Interviewer: How does a nanobody grip a site where greasy valines and isoleucines sit among charged side chains and polar backbone? The target is the UPF0235 protein A2Y54_04440 from Chloroflexota.

Target sequence: MVRKFTLHDGKRGSALTLRVTSRASRNAIVGVLNDGTIKVHLKAPPVNDKANQALIGLLAEVLQVAKSRIDIIAGATGRDKLVSVLDMDTSVAHKRIVAHIEEID

Starting nanobody: EVQLVESGGGLVQAGGSLGLSCSASGLTVSTYITGWYRQAPGKQREFVARIDIYGGTRYADTVKGRFTISRDNAKNTVYLQMNSLKPEDTAVYYCSSINLDNRRYWGQGTLVTVSS

In silico complex, binder last:
Amino acid sequence: MVRKFTLHDGKRGSALTLRVTSRASRNAIVGVLNDGTIKVHLKAPPVNDKANQALIGLLAEVLQVAKSRIDIIAGATGRDKLVSVLDMDTSVAHKRIVAHIEEID
Amino acid sequence: EVQLVESGGGLVQAGGSLGLSCSASGLTVSTYITGWYRQAPGKQREFVARIDIYGGTRYADTVKGRFTISRDNAKNTVYLQMNSLKPEDTAVYYCSSINLDNRRYWGQGTLVTVSS
């Protein structure tokens, strides 16, 4: 799910609800569930900073933003994650995510 | 039941053009990512083109500039216009639709033969 947010200092962005599958064949966005949860596959194991770093790298590439604008704000150790992206319009984020959905072969 | 029915395949000379159609029933093409794949004899199926729910398009490098994918939501149909055809474009062309949750449907295919 992609939802807008505004911080108390007026900064704005998009919050993404993700479900991560670890130990996959590649790092990719693989779908969007009916509730808006974005399905992500990562090669890395489910625990440690490498998985979270890979996730941030994938999202930066897909959303065309610097990694410094992306933060994992909840669920850092779990499969279900909440991620914030500063200065990102929600409709733009969703469009870019859909454009990069990779087919599972 | 979901059905994807391709049409428009046939024999065409190199340099010619051909338009393919994929008529869908049981799903609404405007809410699916719909595309074309092709399989030449003895080769693996390869991606050709797709159109997403926002109308964004994606093409294989081998067809960019020659093929155009489009969608008519009122007719629930996706099209592939193929121009400047080459013998290496000879294949069975398959329509495929995938929802955002990666559930995929396939058509039965339509044969395109490009002769020199």

Designer: It has to cover the greasy parts while giving buried polar groups a partner. The site spans a strand at target residues 30 to 32, a helix around 94 to 100 and the loop that follows. Numbering is sequential along each chain, with no antibody scheme. Every structure and binding effect here is computed, and none is measured.

Interviewer: Each step is compared with the baseline, the best design so far. In CDR3, Asn102 hydrogen-bonds to the backbone of target Val30 and Glu102 and rests against target Ile104. Does p.Asn102Ile enhance affinity?

Designer: No, predicted affinity is greatly diminished, and no reliable pose emerges. Isoleucine has no amide, so it probably leaves those backbone groups unpaired.

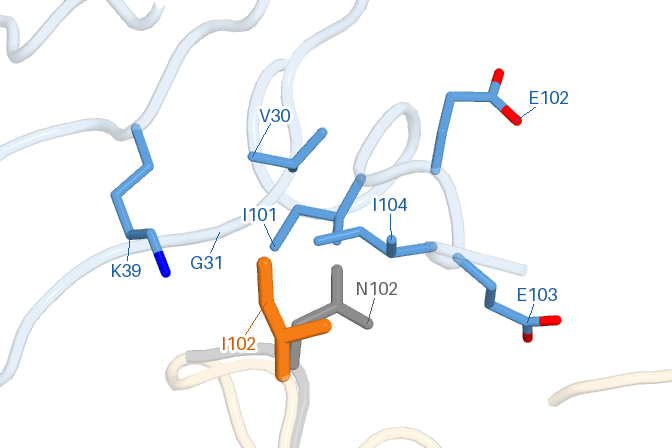
p.Asn102Ile overlaid on the baseline pose near target Val30, Glu102 and Ile104, with the old side chain gray, the new one orange and the target blue. These views use one predicted model apiece and draw its polar contacts as dashes; a bond that most other predictions lack is treated as absent in the text.

Interviewer: Arg50 in CDR2 hydrogen-bonds to the backbone of target Ala99 and Ile101. Should I worry about p.Arg50Tyr?

Designer: Yes, binding is predicted to worsen sharply, with no dependable placement. Arginine can offer several hydrogen bonds to carbonyls at a helix end, which a stiff ring with one hydroxyl probably cannot match.

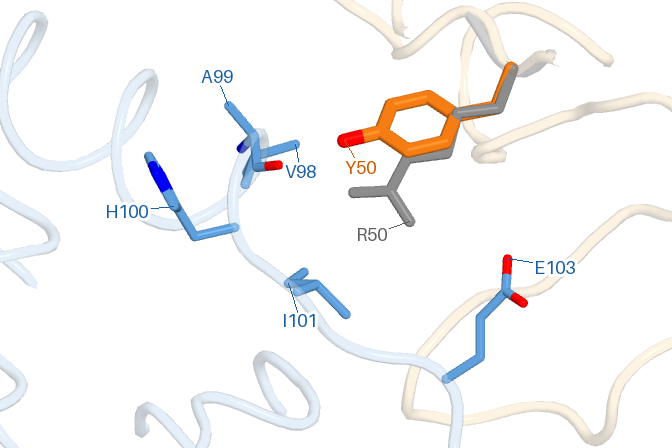
p.Arg50Tyr on the baseline pose, beside target Ala99 and Ile101.

Interviewer: In CDR3, Leu100 pairs backbones with target Val32 and lies against it, Val98 and Ile101. Asp101 forms a salt bridge with target Lys39. Is p.Leu100Trp/p.Asp101Met/p.Asn102Trp a better binder?

Designer: No, it is modelled as far poorer, without a settled pose. Two large rings may crowd the strand while polar links disappear, but the mutations can't be judged separately.

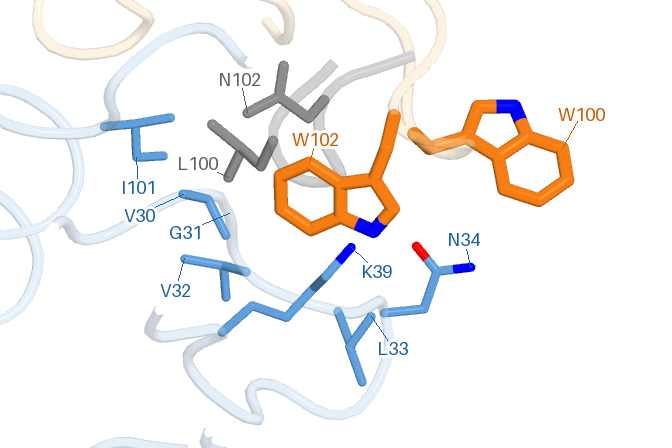
p.Leu100Trp and p.Asn102Trp on the baseline pose, near target Val30, Val32 and Ile101.

Interviewer: Tyr54 in CDR2 hydrogen-bonds to target His94 and lies along it, Lys95 and Val98. Arg104 in CDR3 rests on target Glu103 in a salt bridge. Does p.Tyr54Trp/p.Arg104Lys tighten or loosen binding?

Designer: It loosens it greatly in the prediction, and the complex is uncertain. Ring and charge both survive, so their exact shapes may matter.

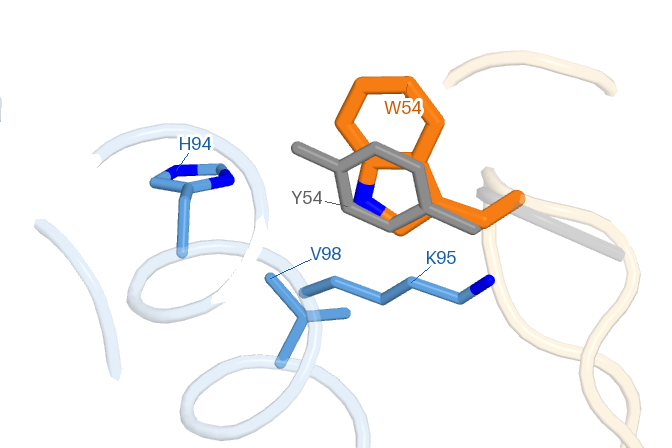
p.Tyr54Trp on the baseline pose, by target His94, Lys95 and Val98.

Interviewer: Asn99 in CDR3 has no lasting target contact. Does p.Asn99Thr damage the interface?

Designer: No, predicted binding holds about level, and the baseline stays. Threonine makes no lasting contact either. The Asp101 salt bridge to target Lys39 disappears, which suggests it is dispensable.

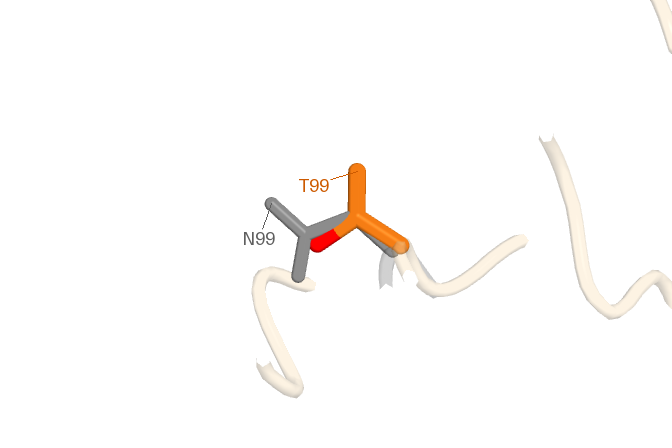
p.Asn99Thr, with no target residue near enough to draw.

Interviewer: Ile33 in CDR1 leans on target Ile101, and Arg58 in CDR2 forms a salt bridge with target Glu102. After p.Ile33Phe/p.Arg58Lys/p.Asn102Asp, which also replaces the backbone-binding amide, does the nanobody bind more or less avidly?

Designer: Far less avidly, the prediction says, with no clear pose. Aspartate cannot donate hydrogen bonds and brings negative charge near target glutamates, though the other mutations may contribute.

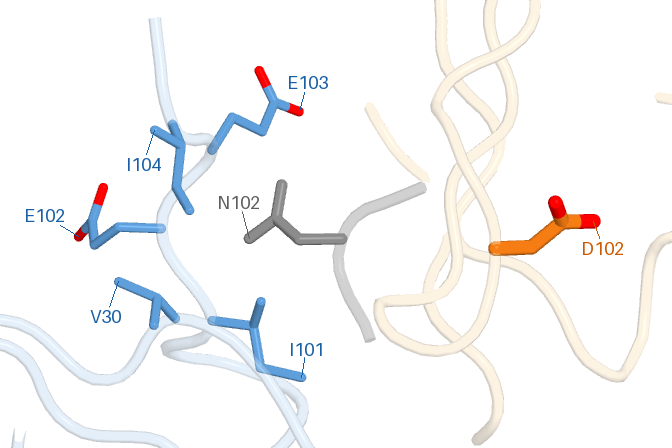
p.Asn102Asp on the baseline pose, near target Val30, Glu102 and Glu103.

Interviewer: Leu100 sits among target Val32, Val98 and Ile101. Does p.Leu100Tyr alone enhance affinity?

Designer: No, computed affinity is much diminished, and the binder finds no convincing position. That hydrophobic patch seems to suit a compact, branched side chain better than a long ring with a polar tip.

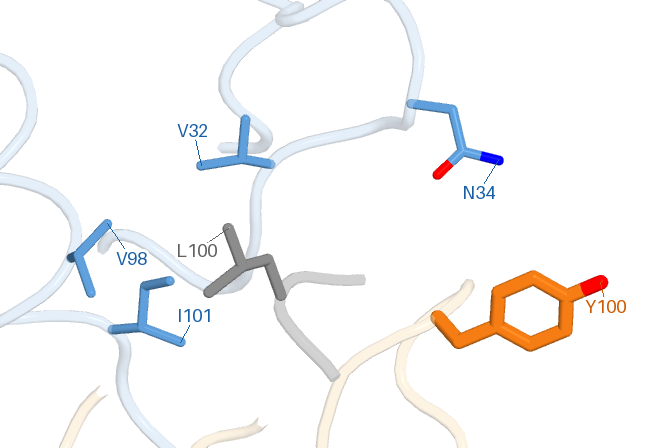
p.Leu100Tyr on the baseline pose, among target Val32, Val98 and Ile101.

Interviewer: Ile53 in CDR2 only grazes target Val98. Is p.Ile53Phe/p.Arg58Lys/p.Leu100Tyr, which also alters the partner of target Glu102 and that leucine, cause for concern?

Designer: Yes, binding is expected to worsen greatly, and the pose is unresolved. Tyr100 does that alone, so we learn little about the other two.

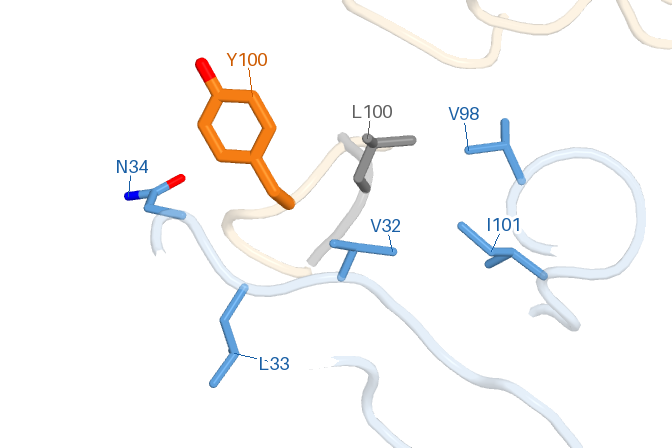
p.Leu100Tyr from this combination on the baseline pose, near target Val32, Val98 and Ile101.

Interviewer: Asp52 in CDR2 rests against target Val98, with Tyr54 on the same helix and Ile33 on target Ile101. Is p.Ile33Gln/p.Asp52Ala/p.Tyr54Gly a better binder?

Designer: No, it is predicted to be much poorer, with no trustworthy pose. Shrinking two side chains and making another polar probably strips cover from the target's greasy surface.

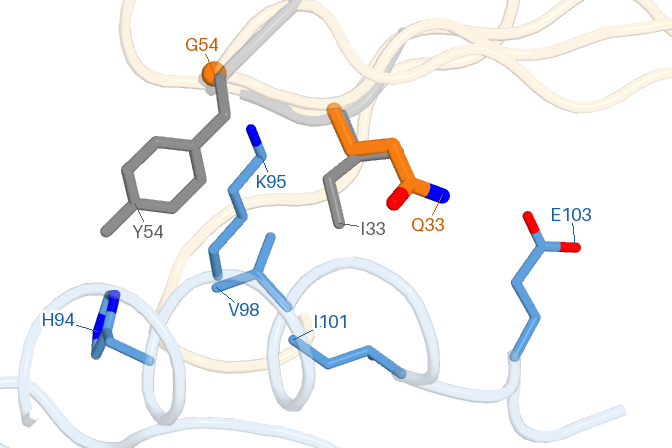
p.Ile33Gln and p.Tyr54Gly on the baseline pose, near target His94, Val98 and Ile101.

Interviewer: Gly56 in CDR2 has no regular contact, and Asp101 pairs with target Lys39. Does p.Gly56Val/p.Asp101Gly tighten or loosen binding?

Designer: It tightens it, by the look of the prediction, and becomes the baseline. Val56 brushes target Lys95 and Ala99, while Gly101 trades the salt bridge for a backbone hydrogen bond with target Val32. Glycine's flexibility may let the loop settle against the strand, but either mutation could supply the gain.

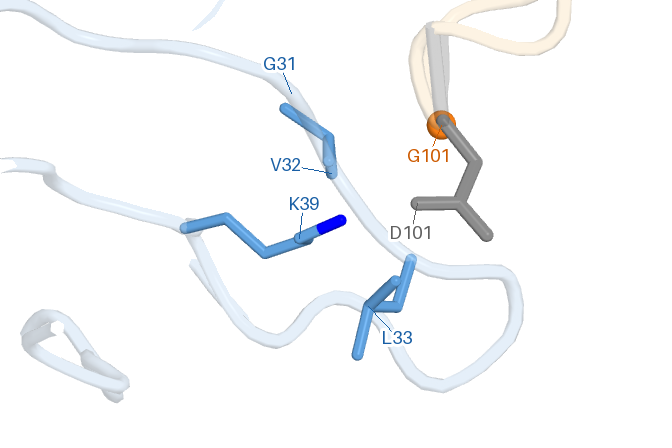
p.Asp101Gly near target Val32 and Lys39.

Interviewer: Asp52 and Tyr54 still meet the helix, and Leu100 touches target Val98 and Ile101 while bonding to Val32. Does p.Asp52Ser/p.Tyr54Phe/p.Leu100Phe damage the interface?

Designer: Yes, modelled binding suffers badly, and no firm pose remains. Phe54 lacks the hydroxyl for target His94, and another ring at binder position 100 may fit poorly.

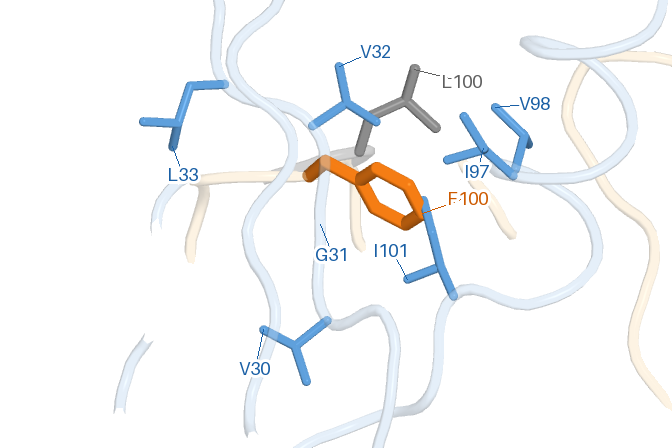
p.Leu100Phe on the baseline pose, near target Val32, Val98 and Ile101.

Interviewer: Arg50 holds the target backbone at the helix end, and Asp52 and Tyr54 both touch target Val98. After p.Arg50Ser/p.Asp52Glu/p.Tyr54Ser, is binding more or less avid?

Designer: Much less avid, as computed, with the placement in doubt. Serines are probably too short to replace either arginine's reach or tyrosine's broad face.

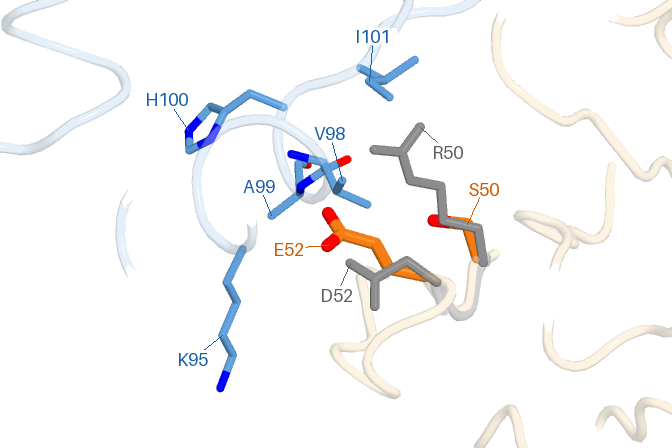
p.Arg50Ser and p.Asp52Glu on the baseline pose, near target Val98, Ala99 and Ile101.

Interviewer: Arg104 now only skims target Glu103 and Asp105, while Tyr54 keeps its bond to target His94. Does p.Tyr54Leu/p.Arg104Gln enhance affinity?

Designer: No, predicted affinity falls steeply, without a credible pose. Leucine loses the flat ring and hydroxyl, and glutamine removes positive charge near an acidic tail. Either could matter.

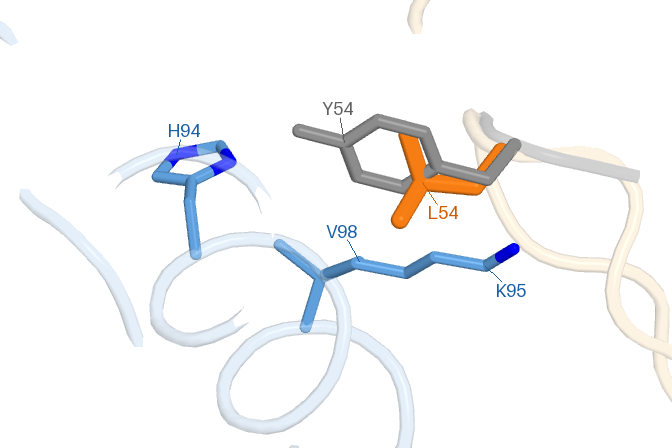
p.Tyr54Leu on the baseline pose, by target His94, Lys95 and Val98.

Interviewer: Tyr54 covers the helix, while Leu100 and Asn102 bond to the strand. Should p.Tyr54Asp/p.Leu100Arg/p.Asn102Asp worry me?

Designer: Yes, binding is predicted to be far worse, with no assured pose. Charges replace neutral side chains at close contacts, and shedding their water is probably costly.

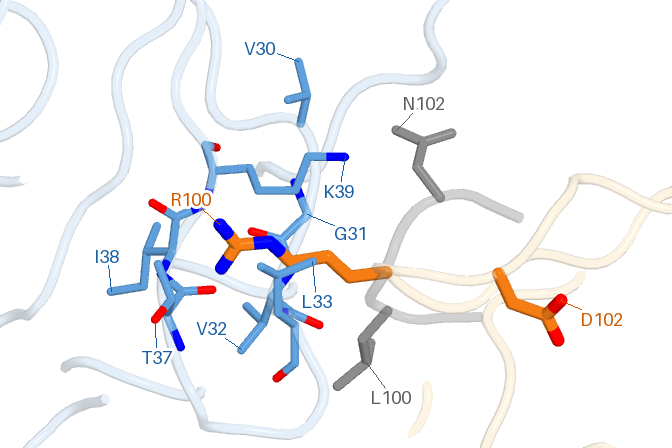
p.Leu100Arg and p.Asn102Asp on the baseline pose, near target Val30, Val32 and Lys39.

Interviewer: The binder's Ile98, in CDR3, just reaches target Glu103. Is p.Ile98Met a better binder?

Designer: Yes, it is the better binder in the prediction and the new baseline. Met98 lies properly against target Glu103. Its longer, unbranched chain probably closes a gap beside the glutamate's carbon stem.

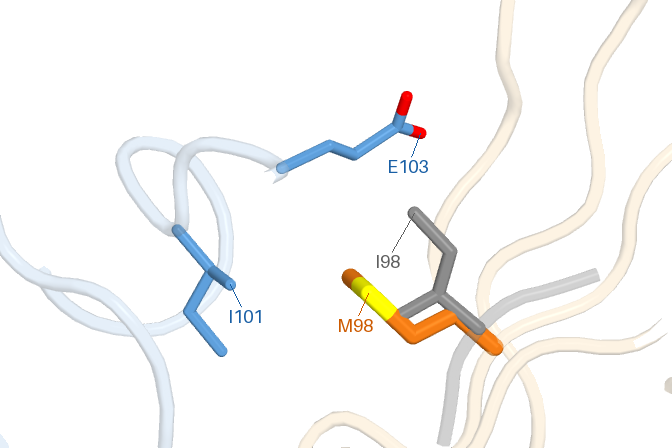
p.Ile98Met beside target Ile101 and Glu103.

Interviewer: Arg58 now bonds to the backbone of target Ala99 as well as pairing with Glu102. Asn102 holds the backbone of target Val30, and Tyr54 holds target His94. Does p.Tyr54Phe/p.Arg58Lys/p.Asn102His tighten or loosen binding?

Designer: It loosens it severely in the model, leaving no definite pose. Each swap looks mild, but each removes or repositions a hydrogen-bonding group, and those effects may add up.

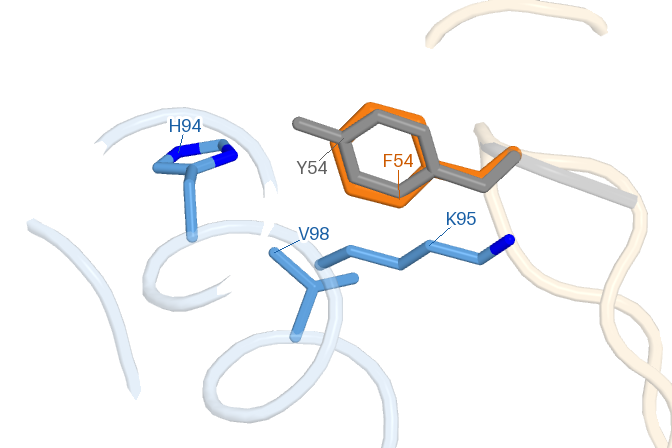
p.Tyr54Phe on the baseline pose, by target His94, Lys95 and Val98.

Interviewer: Asn99 still has no persistent target contact. Does p.Asn99Ser damage the interface?

Designer: Yes, predicted binding suffers heavily, and the pose becomes unreliable. The contacts don't explain this, particularly as threonine is tolerated in the starting design.

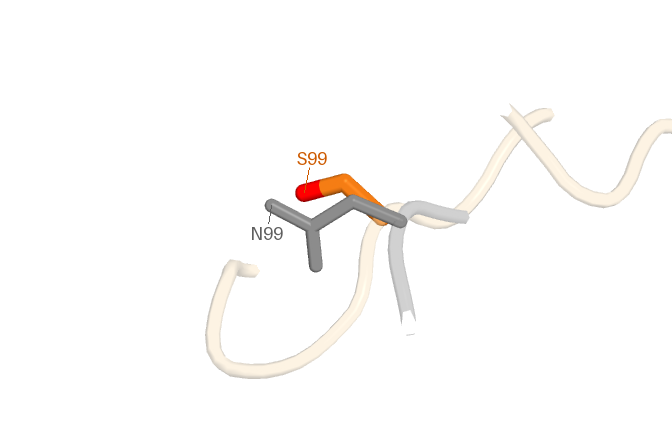
p.Asn99Ser on the baseline pose, with no target residue close enough to show.

Interviewer: The binder's Thr34 in CDR1 and Arg103 in CDR3 also lack steady contacts. After p.Thr34Ile/p.Asn99Ser/p.Arg103Glu, is binding more or less avid?

Designer: More avid, according to the prediction, so all three carry forward. None gains a steady contact, but Asn102 now presses against target Glu103, and Gly101 loses its bond to target Val32. The loop may shift slightly, though the contacts give no clear explanation. Since Ser99 alone fares badly, its effect appears to depend on its companions.

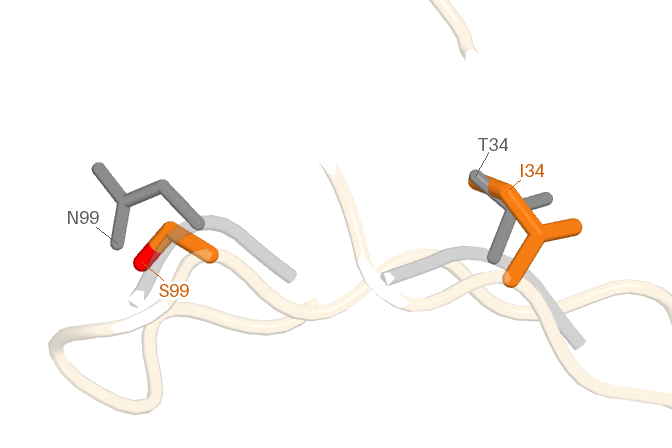
p.Thr34Ile and p.Asn99Ser, with no target residue within drawing range.

Interviewer: Tyr54 still touches target His94, Lys95 and Val98, and Leu100 meets target Val32, Val98 and Ile101. Does p.Tyr54Glu/p.Leu100Phe enhance affinity?

Designer: No, expected affinity is greatly diminished, with no secure pose. Glutamate probably covers the helix poorly, and the ring may crowd leucine's place.

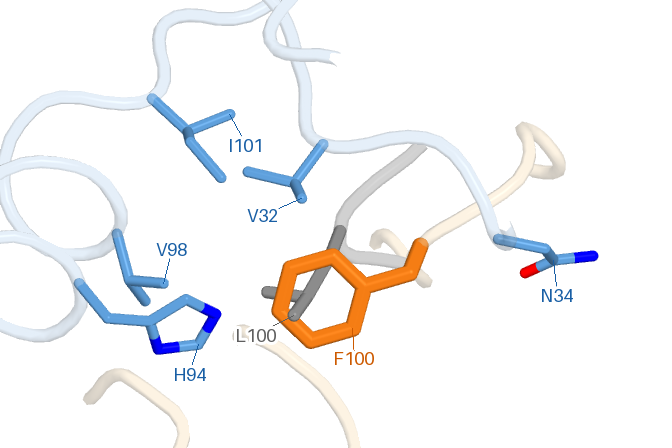
p.Leu100Phe on the baseline pose, near target Val32, His94, Val98 and Ile101.

Interviewer: Which design comes out best overall?

Designer: The one carrying p.Thr34Ile/p.Gly56Val/p.Ile98Met/p.Asn99Ser/p.Asp101Gly/p.Arg103Glu. It is predicted to bind far better than the start, with a confidently modelled interface.

Final sequence: EVQLVESGGGLVQAGGSLGLSCSASGLTVSTYIIGWYRQAPGKQREFVARIDIYGVTRYADTVKGRFTISRDNAKNTVYLQMNSLKPEDTAVYYCSSMSLGNERYWGQGTLVTVSS

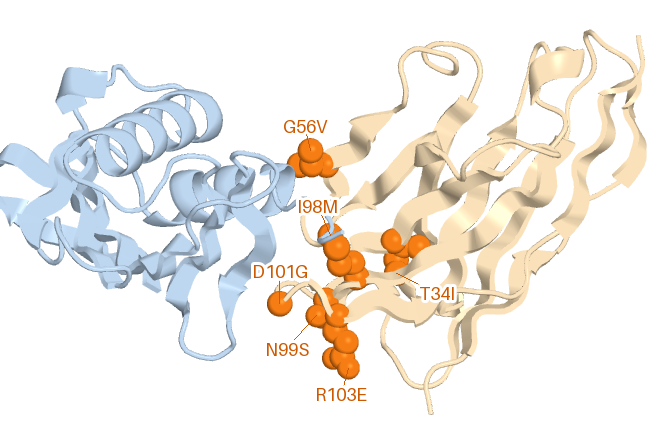
The whole final complex, with the target pale blue, the binder pale orange and side chains that differ from the start as orange spheres.

Interviewer: So what does this target want from a binder?

Designer: The predictions favor keeping the central contacts and adjusting their surroundings. Binder position 100 wants a compact hydrophobic side chain, leucine, against target Val98 and Ile101, with its backbone paired to Val32. Position 102 wants asparagine's small amide, which in the final model bonds to the backbone of target Val30, Glu102 and Ile104. Position 50 wants arginine for the backbone at the helix end. Single mutations support all three.

The predictions also favor Tyr54 and Asp52 on the helix, Ile33 on target Ile101, and Arg58 and Arg104 paired with target Glu102 and Glu103, though these change only in combinations. Framework Tyr37 hydrogen-bonds to target Glu103 and is never varied.

The one isolated gain is flexible Met98, which ends up against target Ile101 and Glu103. Val56 with Gly101 is favored as a pair, despite giving up the salt bridge to target Lys39, and Ser99 is favored only alongside the binder's Ile34 and Glu103. Avoid rings at binder position 100, new charges in the close contacts, and swaps that take hydrogen-bond partners away from the target's backbone.